# Tuning a minibinder against a Bacteroidota GIY-YIG domain-containing protein

Target sequence: MRDICCYILWSDMLMKFYTGACQFSLKDRIEKHNNGFYRGQHFSKQANDWRLFLKIEAIDYSHTIRIEQKVKSMKSSINIRNLKKYPELVENLKDSTRN

Starting binder, 79 residues: SSAGMSREEVERLFRQNVAKLEAAHRSGDLEGIEDADDAMDMIIAEFADRLTPDDAAFVEELRKLHHRLMLRILAEQQQ

This is the structural model for those sequences.
């Protein structure tokens, strides 16, 4: 029942991706993003329409953190979209961040 | 003005979540660790969306600090 993964979400409202790391319930994690759990009085408008774009399974939570860092270093939304189009890019990402 | 969060506000919010991360680590609250990780990411992303180019080094410094903190916490859990 545990999801050990790096996850990428998309919001149509913001036209943005979000990348995070998960070791328990991805569903609960997405729900927290959508129900304002992380919002404080200083955050501007936040989306409530986040949905899963890509789930990248990992071997443990440390691996998810390293994958997350690598995805965040991708500067272009095109690079993120290519991860979904070309599964070999995901496998390379997982392999290069294993340790 | 409408410029968004100042660096001082970002540092304050980031520090609050570092404290939450440390408390979750001490209590073995693994979901709390995930919550603090996401919160720090969102603080940095919110500030990065509103930055001038002069603030880019500050954002990069926060990202490095965030990742170093997470790697330290996870290493301590393996002991």
């Amino acid at each position: 029942m545990r999801d050990i993964c790096c996850y990428i979400l998309w919001s149509d409202m913001l036209m943005k991706f979000y990348t995070g790391a998960c070791q328990f319930s991805l569903k609960d994690r997405i729900e927290k993003h959508n129900n304002g759990f992380y919002r404080g009085q200083h955050f501007s408008k936040q989306a409530n329409d986040w949905r899963l774009f890509l789930k990248i399974e990992a071997i443990d939570y440390s691996h998810t953190i390293r994958i997350e860092q690598k995805v965040k270093s991708m500067k272009s939304s095109i690079n993120i979209r290519n991860l979904k189009k070309y599964p070999e890019l995901v496998e390379n990402l997982k392999d290069s961040t294993r340790n | 003005s409408s410029a968004g969060m100042s660096r001082e506000e970002v540092e304050r919010l980031f520090r609050q979540n570092v404290a939450k991360l440390e408390a979750a680590h001490r209590s073995g609250d693994l979901e709390g660790i995930e919550d603090a990780d996401d919160a720090m990411d969102m603080i940095i992303a919110e500030f990065a969306d509103r930055l001038t180019p002069d603030d880019a080094a500050f954002v990069e410094e926060l990202r490095k600090l965030h990742h170093r903190l997470m790697l330290r916490i996870l290493a301590e859990q393996q002991q």

The target is a GIY-YIG domain-containing protein from Bacteroidota. Its site includes a polar cluster of Tyr7, Tyr18, His33 and Tyr38 beside the positively charged Arg29 and Lys32. A target loop contributes His42, Phe43 and Ser44, while a helical stretch presents Tyr61, Ile65, Glu68, Gln69 and Lys72. The binder has three helices, with helix 2 making most of the contacts and helix 3 lying against that helical stretch.

All structures and binding effects described here are computed, and none has been measured at the bench. Each variant makes one replacement in the current lead, meaning the best design so far, and is compared with it.

## 1. Asp35 to Phe

Replacing Asp35 with Phe in binder helix 2 is predicted to destabilize the complex greatly. The aspartate forms salt bridges with target Arg29 and Lys32 and rests against Phe37. A phenyl ring cannot pair with either charge, which probably contributes, but the variant cannot be placed reliably enough to read its contacts. The starting design remains the lead.

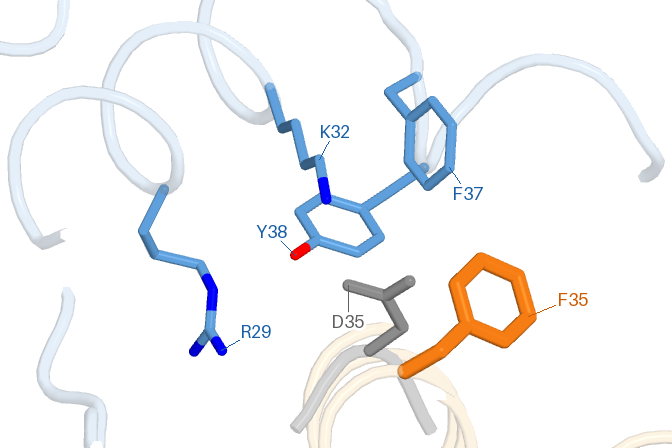
Binder Asp35 to Phe, with the old side chain in gray, the new one in orange, and target Arg29, Lys32, Phe37 and Tyr38 in blue. Only one of the repeated predictions is pictured each time, with dashes for its possible hydrogen bonds; the text counts only contacts that most of the models share.

## 2. Asp35 to Val

With Val at the same position, predicted affinity decreases. Valine is much smaller than phenylalanine, yet it too leaves the binding geometry uncertain. This suggests that the lost salt bridges matter, beyond any problem of bulk. Asp35 stays.

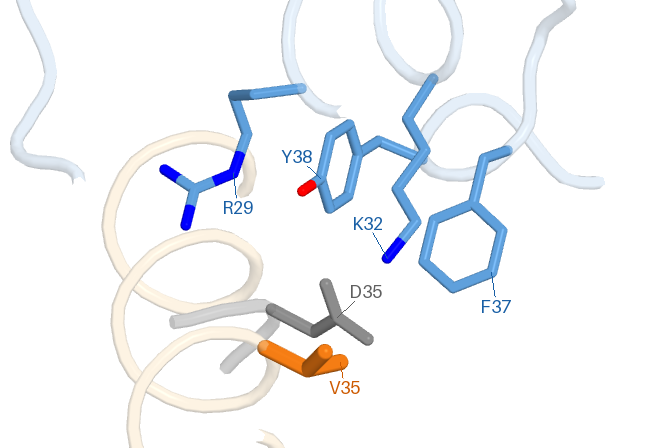
Binder Asp35 to Val beside target Arg29, Lys32, Phe37 and Tyr38.

## 3. Arg50 to Gly

Changing Arg50 to Gly in a binder loop leaves computed binding about the same. The hydrogen bond to target Ser44 disappears, and binder Glu31 trades its salt bridge with target Lys32 for contact with Phe24. The arginine's bond appears dispensable, but with no gain the replacement is not kept.

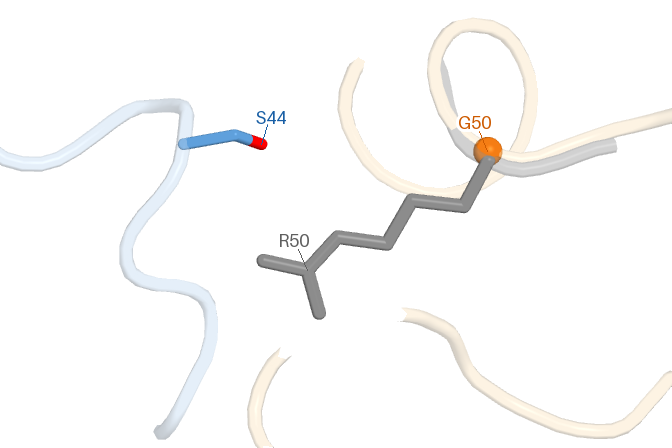
Binder Arg50 to Gly, shown with target Ser44.

## 4. Asp49 to Gly

Asp49 to Gly, at the end of binder helix 2, is computed to be unfavorable. It removes a salt bridge to target Lys16, and no trustworthy bound arrangement emerges. Either the missing charge pair or glycine's tendency to loosen a helix could be responsible. The lead keeps Asp49.

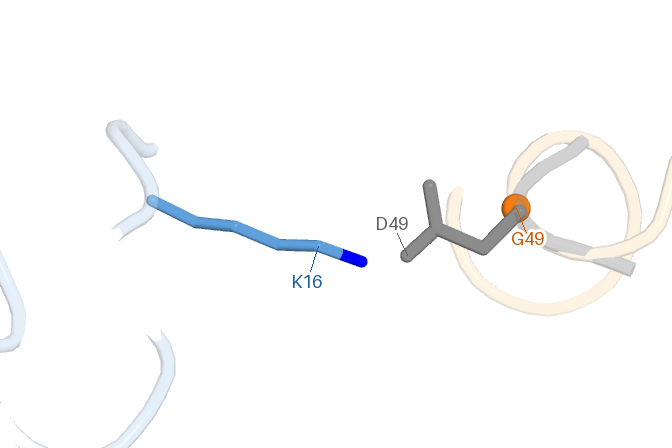
Binder Asp49 to Gly, shown with target Lys16.

## 5. Asp41 to Asn

Asp41 to Asn in binder helix 2 is predicted to stabilize the complex. The aspartate lies against target Tyr18 and forms a salt bridge with Lys72, but it also sits close to the negative Glu68. Asparagine, similar in shape but neutral, keeps the Tyr18 contact and hydrogen bonds to both Glu68 and Lys72.

Relief of repulsion probably outweighs losing the salt bridge, along with a hydrogen bond from binder Glu34 to the target Gln23 backbone. This variant becomes the current lead.

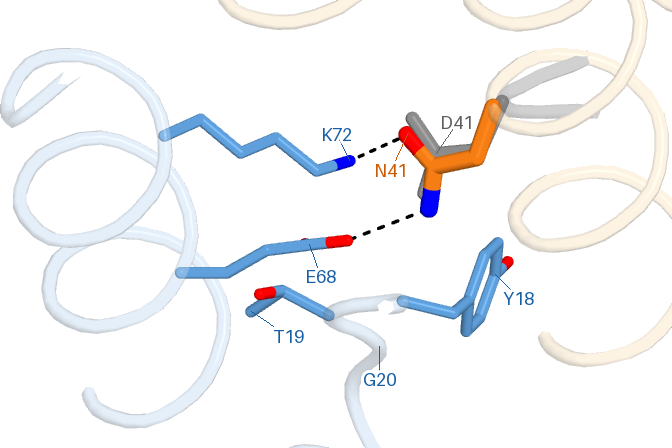
Binder Asp41 to Asn among target Tyr18, Thr19, Gly20, Glu68 and Lys72.

## 6. Glu34 to Ser

Computed binding goes down sharply when Glu34 in binder helix 2 becomes Ser. The glutamate pairs with target Arg29, hydrogen bonds to the Phe24 backbone, and lies against Cys22, Gln23 and Tyr61. A short, neutral serine is unlikely to cover all those roles, although its own contacts cannot be assigned with confidence. Glu34 is retained.

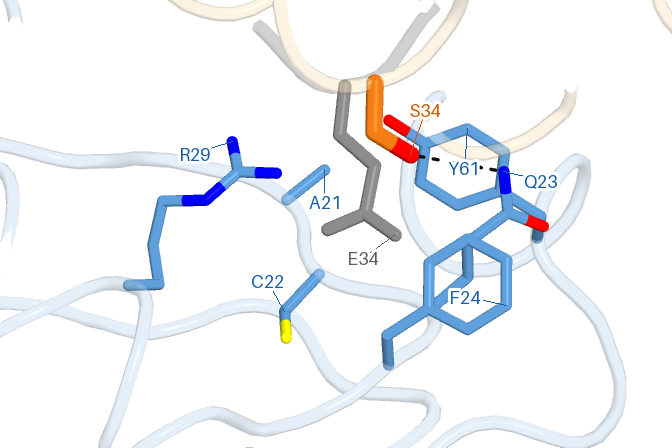
Binder Glu34 to Ser near target Cys22, Gln23, Phe24, Arg29 and Tyr61.

## 7. Asp38 to Glu

Lengthening Asp38 to Glu in binder helix 2 is predicted to be harmful. The aspartate hydrogen bonds to target Tyr7, Tyr18, His33 and Tyr38 and forms a salt bridge with Arg29. Glutamate still touches Tyr38 and Arg29 but loses the hydrogen bond to one and the salt bridge to the other.

Binder Asp35 picks up a bond to target Tyr38, apparently without making up the difference. Since the charge is unchanged, the likely problem is that the extra methylene misplaces the carboxylate. Asp38 stays.

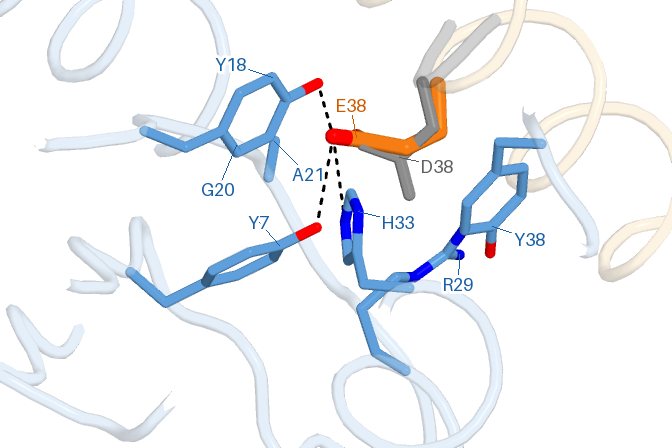
Binder Asp38 to Glu among target Tyr7, Tyr18, Arg29, His33 and Tyr38.

## 8. Leu71 to Arg

Leu71 to Arg in binder helix 3 is predicted to be harmless, with no real benefit. Leucine touches target Ile65, whereas arginine lies against Arg66, bringing two positive charges together. Binder His67 also loses contact with target Ile65. These contacts do not explain why the change is tolerated, and the lead is unchanged.

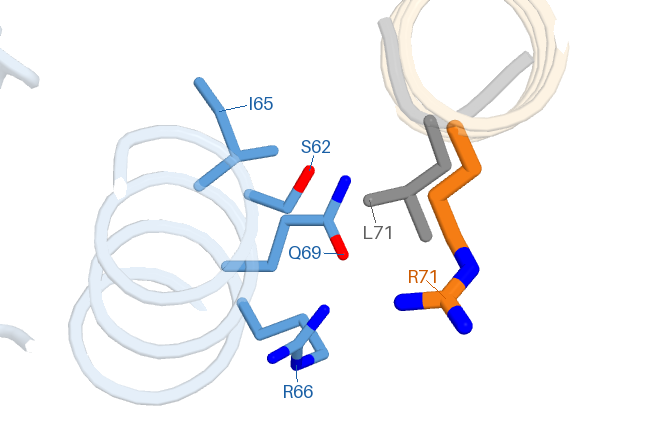
Binder Leu71 to Arg beside target Ser62, Ile65, Arg66 and Gln69.

## 9. Asp35 to Ala

Trimming binder Asp35 to Ala causes a large decrease in predicted affinity, and the variant is dropped. Its placement on the target is uncertain. Alanine is small and suits a helix, so crowding is an unlikely cause, which points again to the missing salt bridges with target Arg29 and Lys32.

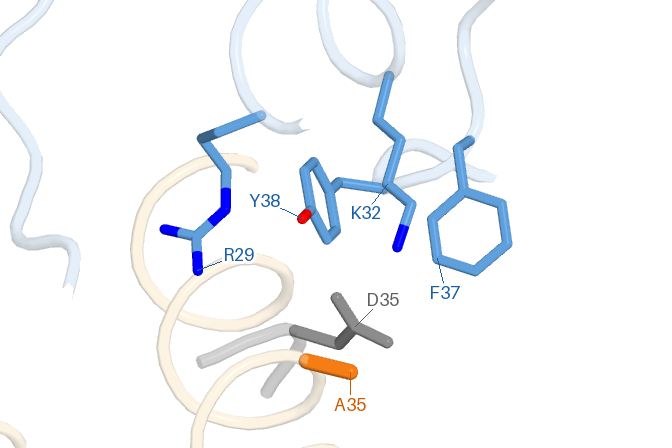
Binder Asp35 to Ala with target Arg29, Lys32, Phe37 and Tyr38.

## 10. His67 to Tyr

His67 to Tyr in binder helix 3 is computed to be strongly favorable. Both rings rest on target Ile65 and Gln69, so no new partner accounts for the gain. Plausibly, the larger and more hydrophobic ring covers the isoleucine and the nonpolar part of the glutamine better. The current lead now carries Asn41 and Tyr67.

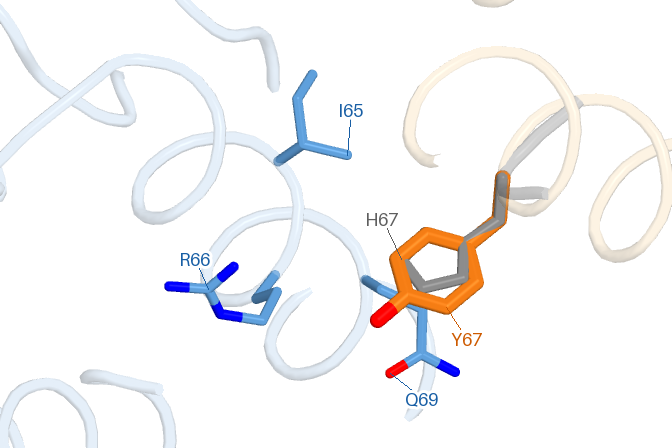
Binder His67 to Tyr alongside target Ile65, Arg66 and Gln69.

## 11. Glu9 to Asp

Shortening Glu9 to Asp in binder helix 1 has little effect on predicted affinity. Neither residue makes a lasting contact with the target, and the charge is conserved, so a neutral result is reasonable. The replacement is not carried forward.

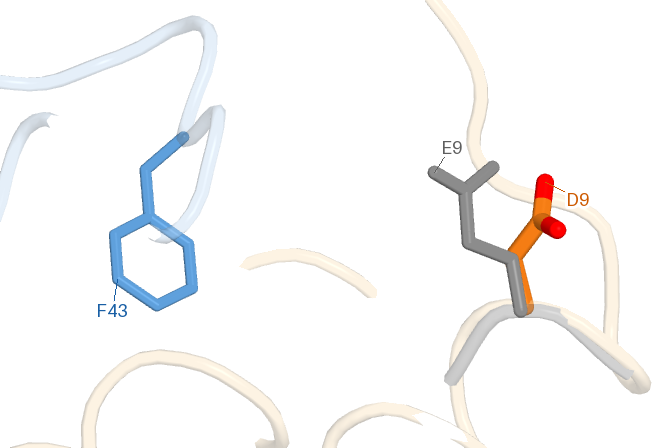
Binder Glu9 to Asp, shown with target Phe43.

## 12. Ile33 to Tyr

Ile33 to Tyr in binder helix 2 is predicted to be very harmful. Isoleucine only grazes target Tyr61, and tyrosine makes fuller contact with it. However, binder Glu34 loses its own contact with Tyr61, binder Asp38 loses its backbone hydrogen bond to target Tyr18, and binder Leu30 shifts from target Phe24 to Gln23. The bulky ring may gain its contact by disturbing how the helix sits. The lead keeps Ile33.

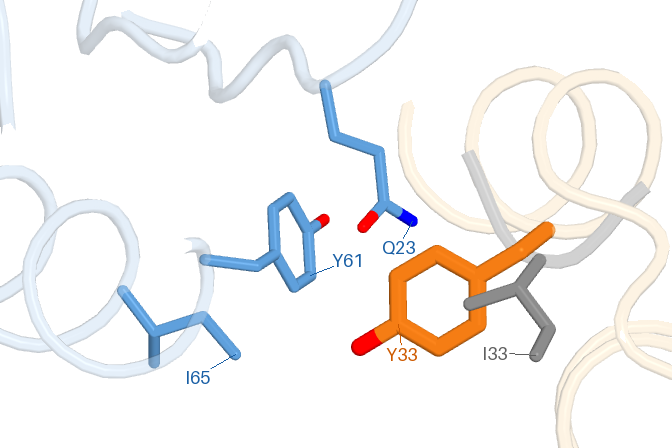
Binder Ile33 to Tyr near target Gln23, Tyr61 and Ile65.

## 13. Asn41 to Gly

Computed binding holds roughly steady when binder Asn41 becomes Gly. In the current lead, asparagine hydrogen bonds to target Tyr18, Glu68 and Lys72, whereas glycine only brushes Tyr18 and Lys72. That both neutral residues serve suggests the earlier gain comes mainly from removing the negative charge near Glu68, with the hydrogen bonds adding little. Asn41 stays.

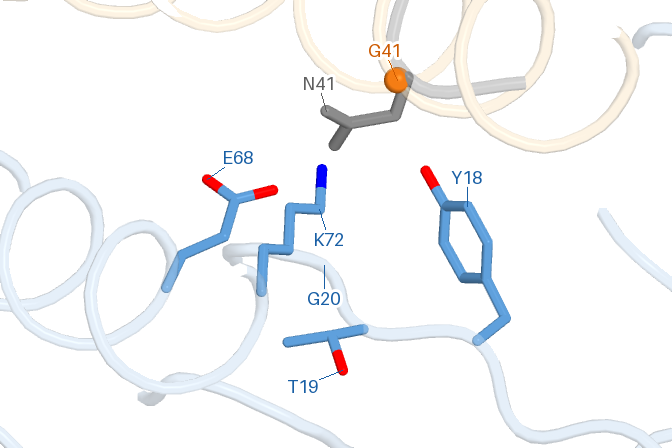
Binder Asn41 to Gly among target Tyr18, Thr19, Gly20, Glu68 and Lys72.

## 14. Ala3 to Arg

Ala3 to Arg, in the binder's N-terminal loop, is computed to be neutral. Neither side chain engages the target consistently, so the added charge appears to have nothing to pair with. The variant is set aside.

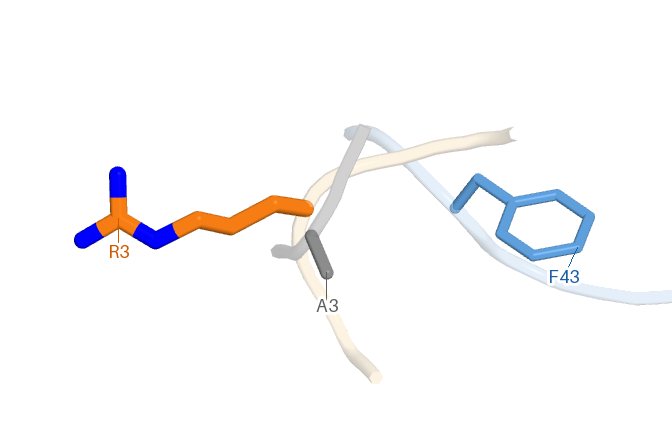
Binder Ala3 to Arg, shown with target Phe43.

## 15. Ala45 to Asp

With Ala45 changed to Asp in binder helix 2, predicted affinity increases. Alanine has no persistent partner, while aspartate forms a salt bridge with target Lys72. Binder Asn41 gives up its hydrogen bond to that lysine but still touches it, and binder Arg63 now sits near the lysine's like charge.

Compared with the original Asp41, an acid one turn along the helix seems to reach Lys72 without crowding target Glu68. Asp45 joins Asn41 and Tyr67 in the current lead.

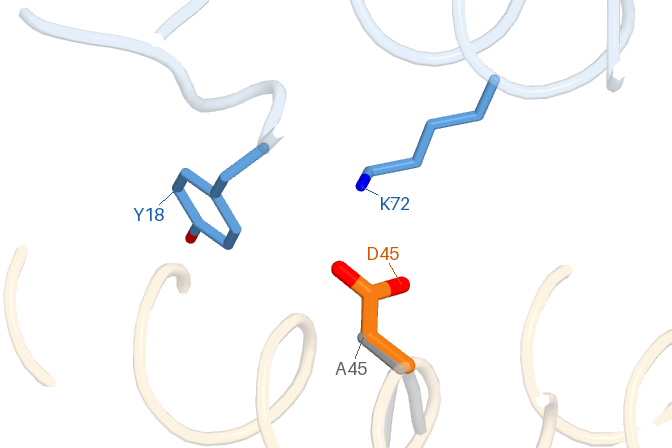
Binder Ala45 to Asp beside target Tyr18 and Lys72.

## 16. Leu74 to Ile

Swapping Leu74 for Ile in binder helix 3 makes no appreciable difference to computed binding. Both isomers lie against target Tyr61 and Ser62, so this patch seems to accept either shape. Added contacts from binder Ile33 to target Tyr61 and from binder Leu71 to target Ser62 bring no evident benefit. Leu74 is retained.

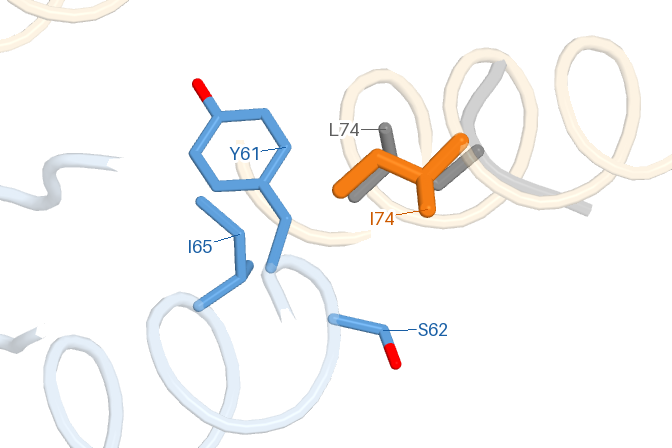
Binder Leu74 to Ile with target Tyr61, Ser62 and Ile65.

## 17. Asp35 to Met

Binder Asp35 to Met is predicted to destabilize the complex. The flexible methionine settles against target Lys32 and Phe37, but the salt bridges to Arg29 and Lys32 are gone. As with Phe, Val and Ala, a nonpolar side chain appears to be a poor substitute for the charge, and the lead keeps Asp35.

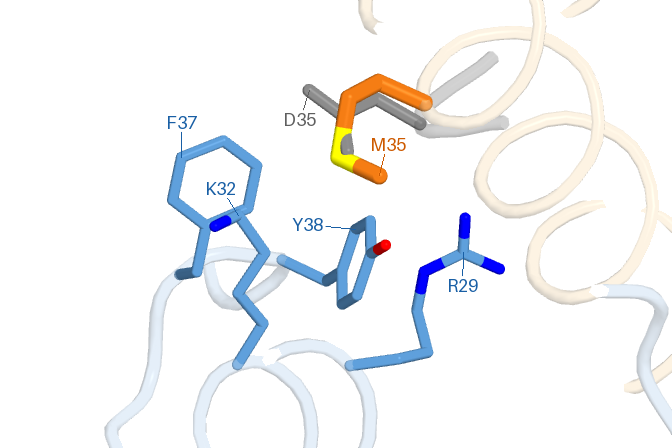
Binder Asp35 to Met near target Arg29, Lys32, Phe37 and Tyr38.

## 18. Glu46 to Gln

Glu46 to Gln in binder helix 2 leaves predicted affinity essentially unchanged. Both residues hydrogen bond to the side chain and backbone of target Ser44. Glutamine loses the bond to the target Phe43 backbone but rests against that residue instead. This loop seems content with a neutral polar partner, though the replacement is not adopted.

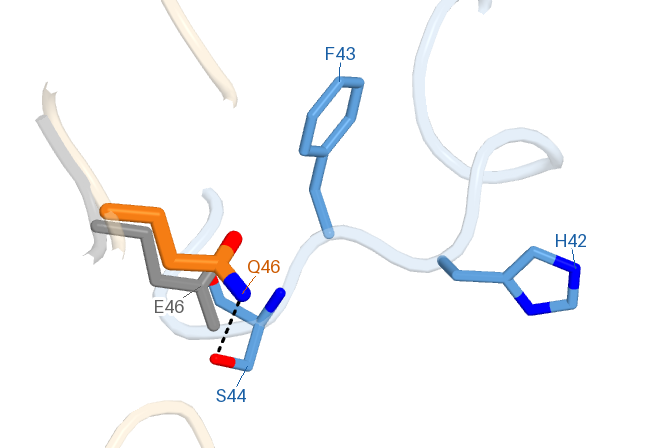
Binder Glu46 to Gln alongside target His42, Phe43 and Ser44.

## 19. Glu60 to Arg

Reversing a charge in binder helix 3, Glu60 to Arg, is predicted to be neither helpful nor harmful. The salt bridge to target Lys75 is lost, and arginine finds no regular partner. The pair may be worth little because water competes for both charges. Glu60 stays.

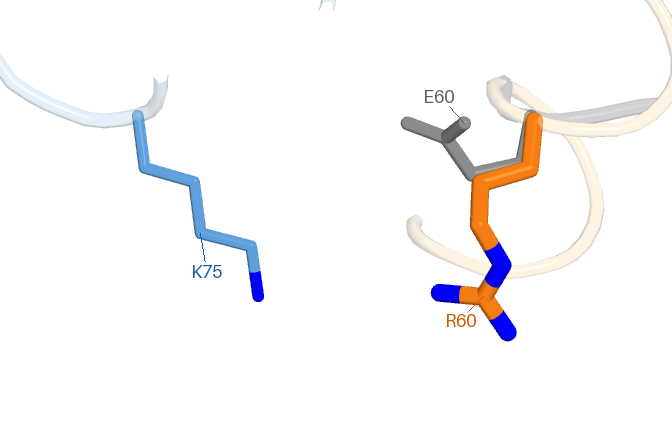
Binder Glu60 to Arg, shown with target Lys75.

## The final design

The best design overall is variant 15, which combines Asp41 to Asn, His67 to Tyr and Ala45 to Asp. Its predicted binding is far better than that of the starting design, and its interface is modelled with confidence.

Final sequence: SSAGMSREEVERLFRQNVAKLEAAHRSGDLEGIEDADDAMNMIIDEFADRLTPDDAAFVEELRKLHYRLMLRILAEQQQ

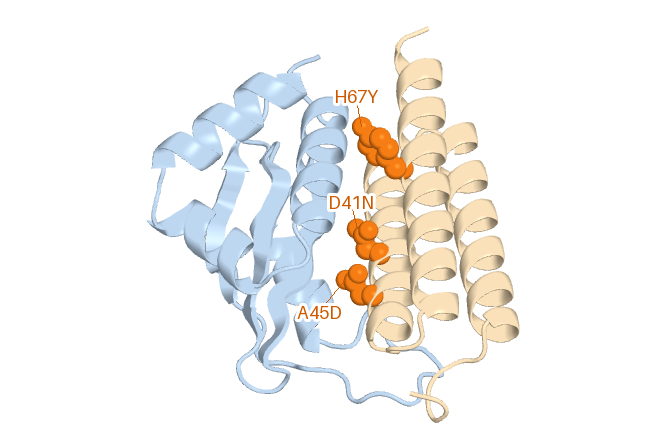
The whole final complex, with the target in pale blue, the binder in pale orange, and the side chains that differ from the start as orange spheres.

## What this target wants from a binder

The predictions favor an acidic core on binder helix 2, with Glu34, Asp35 and Asp38 gathered around target Arg29. Asp35 also pairs with target Lys32, and every nonpolar replacement tried there is computed to be unfavorable. Length appears to matter too: the target's tyrosine and histidine cluster prefers Asp to Glu at binder position 38.

Farther along that helix, the predictions favor a neutral residue at position 41, near target Glu68, and aspartates at 45 and 49 to meet target Lys72 and Lys16. On helix 3 they favor Tyr67 over target Ile65 and Gln69. Binder Met70, Leu71 and Leu74 extend that packing, although position 71 tolerates Arg and 74 tolerates Ile. Binder positions 3, 9, 46, 50 and 60 also accept the replacements tried.

The changes to avoid, on these predictions, are stripping the acids from binder positions 34, 35 or 49, lengthening Asp38, returning a negative charge to 41, and placing a bulky ring such as Tyr at 33.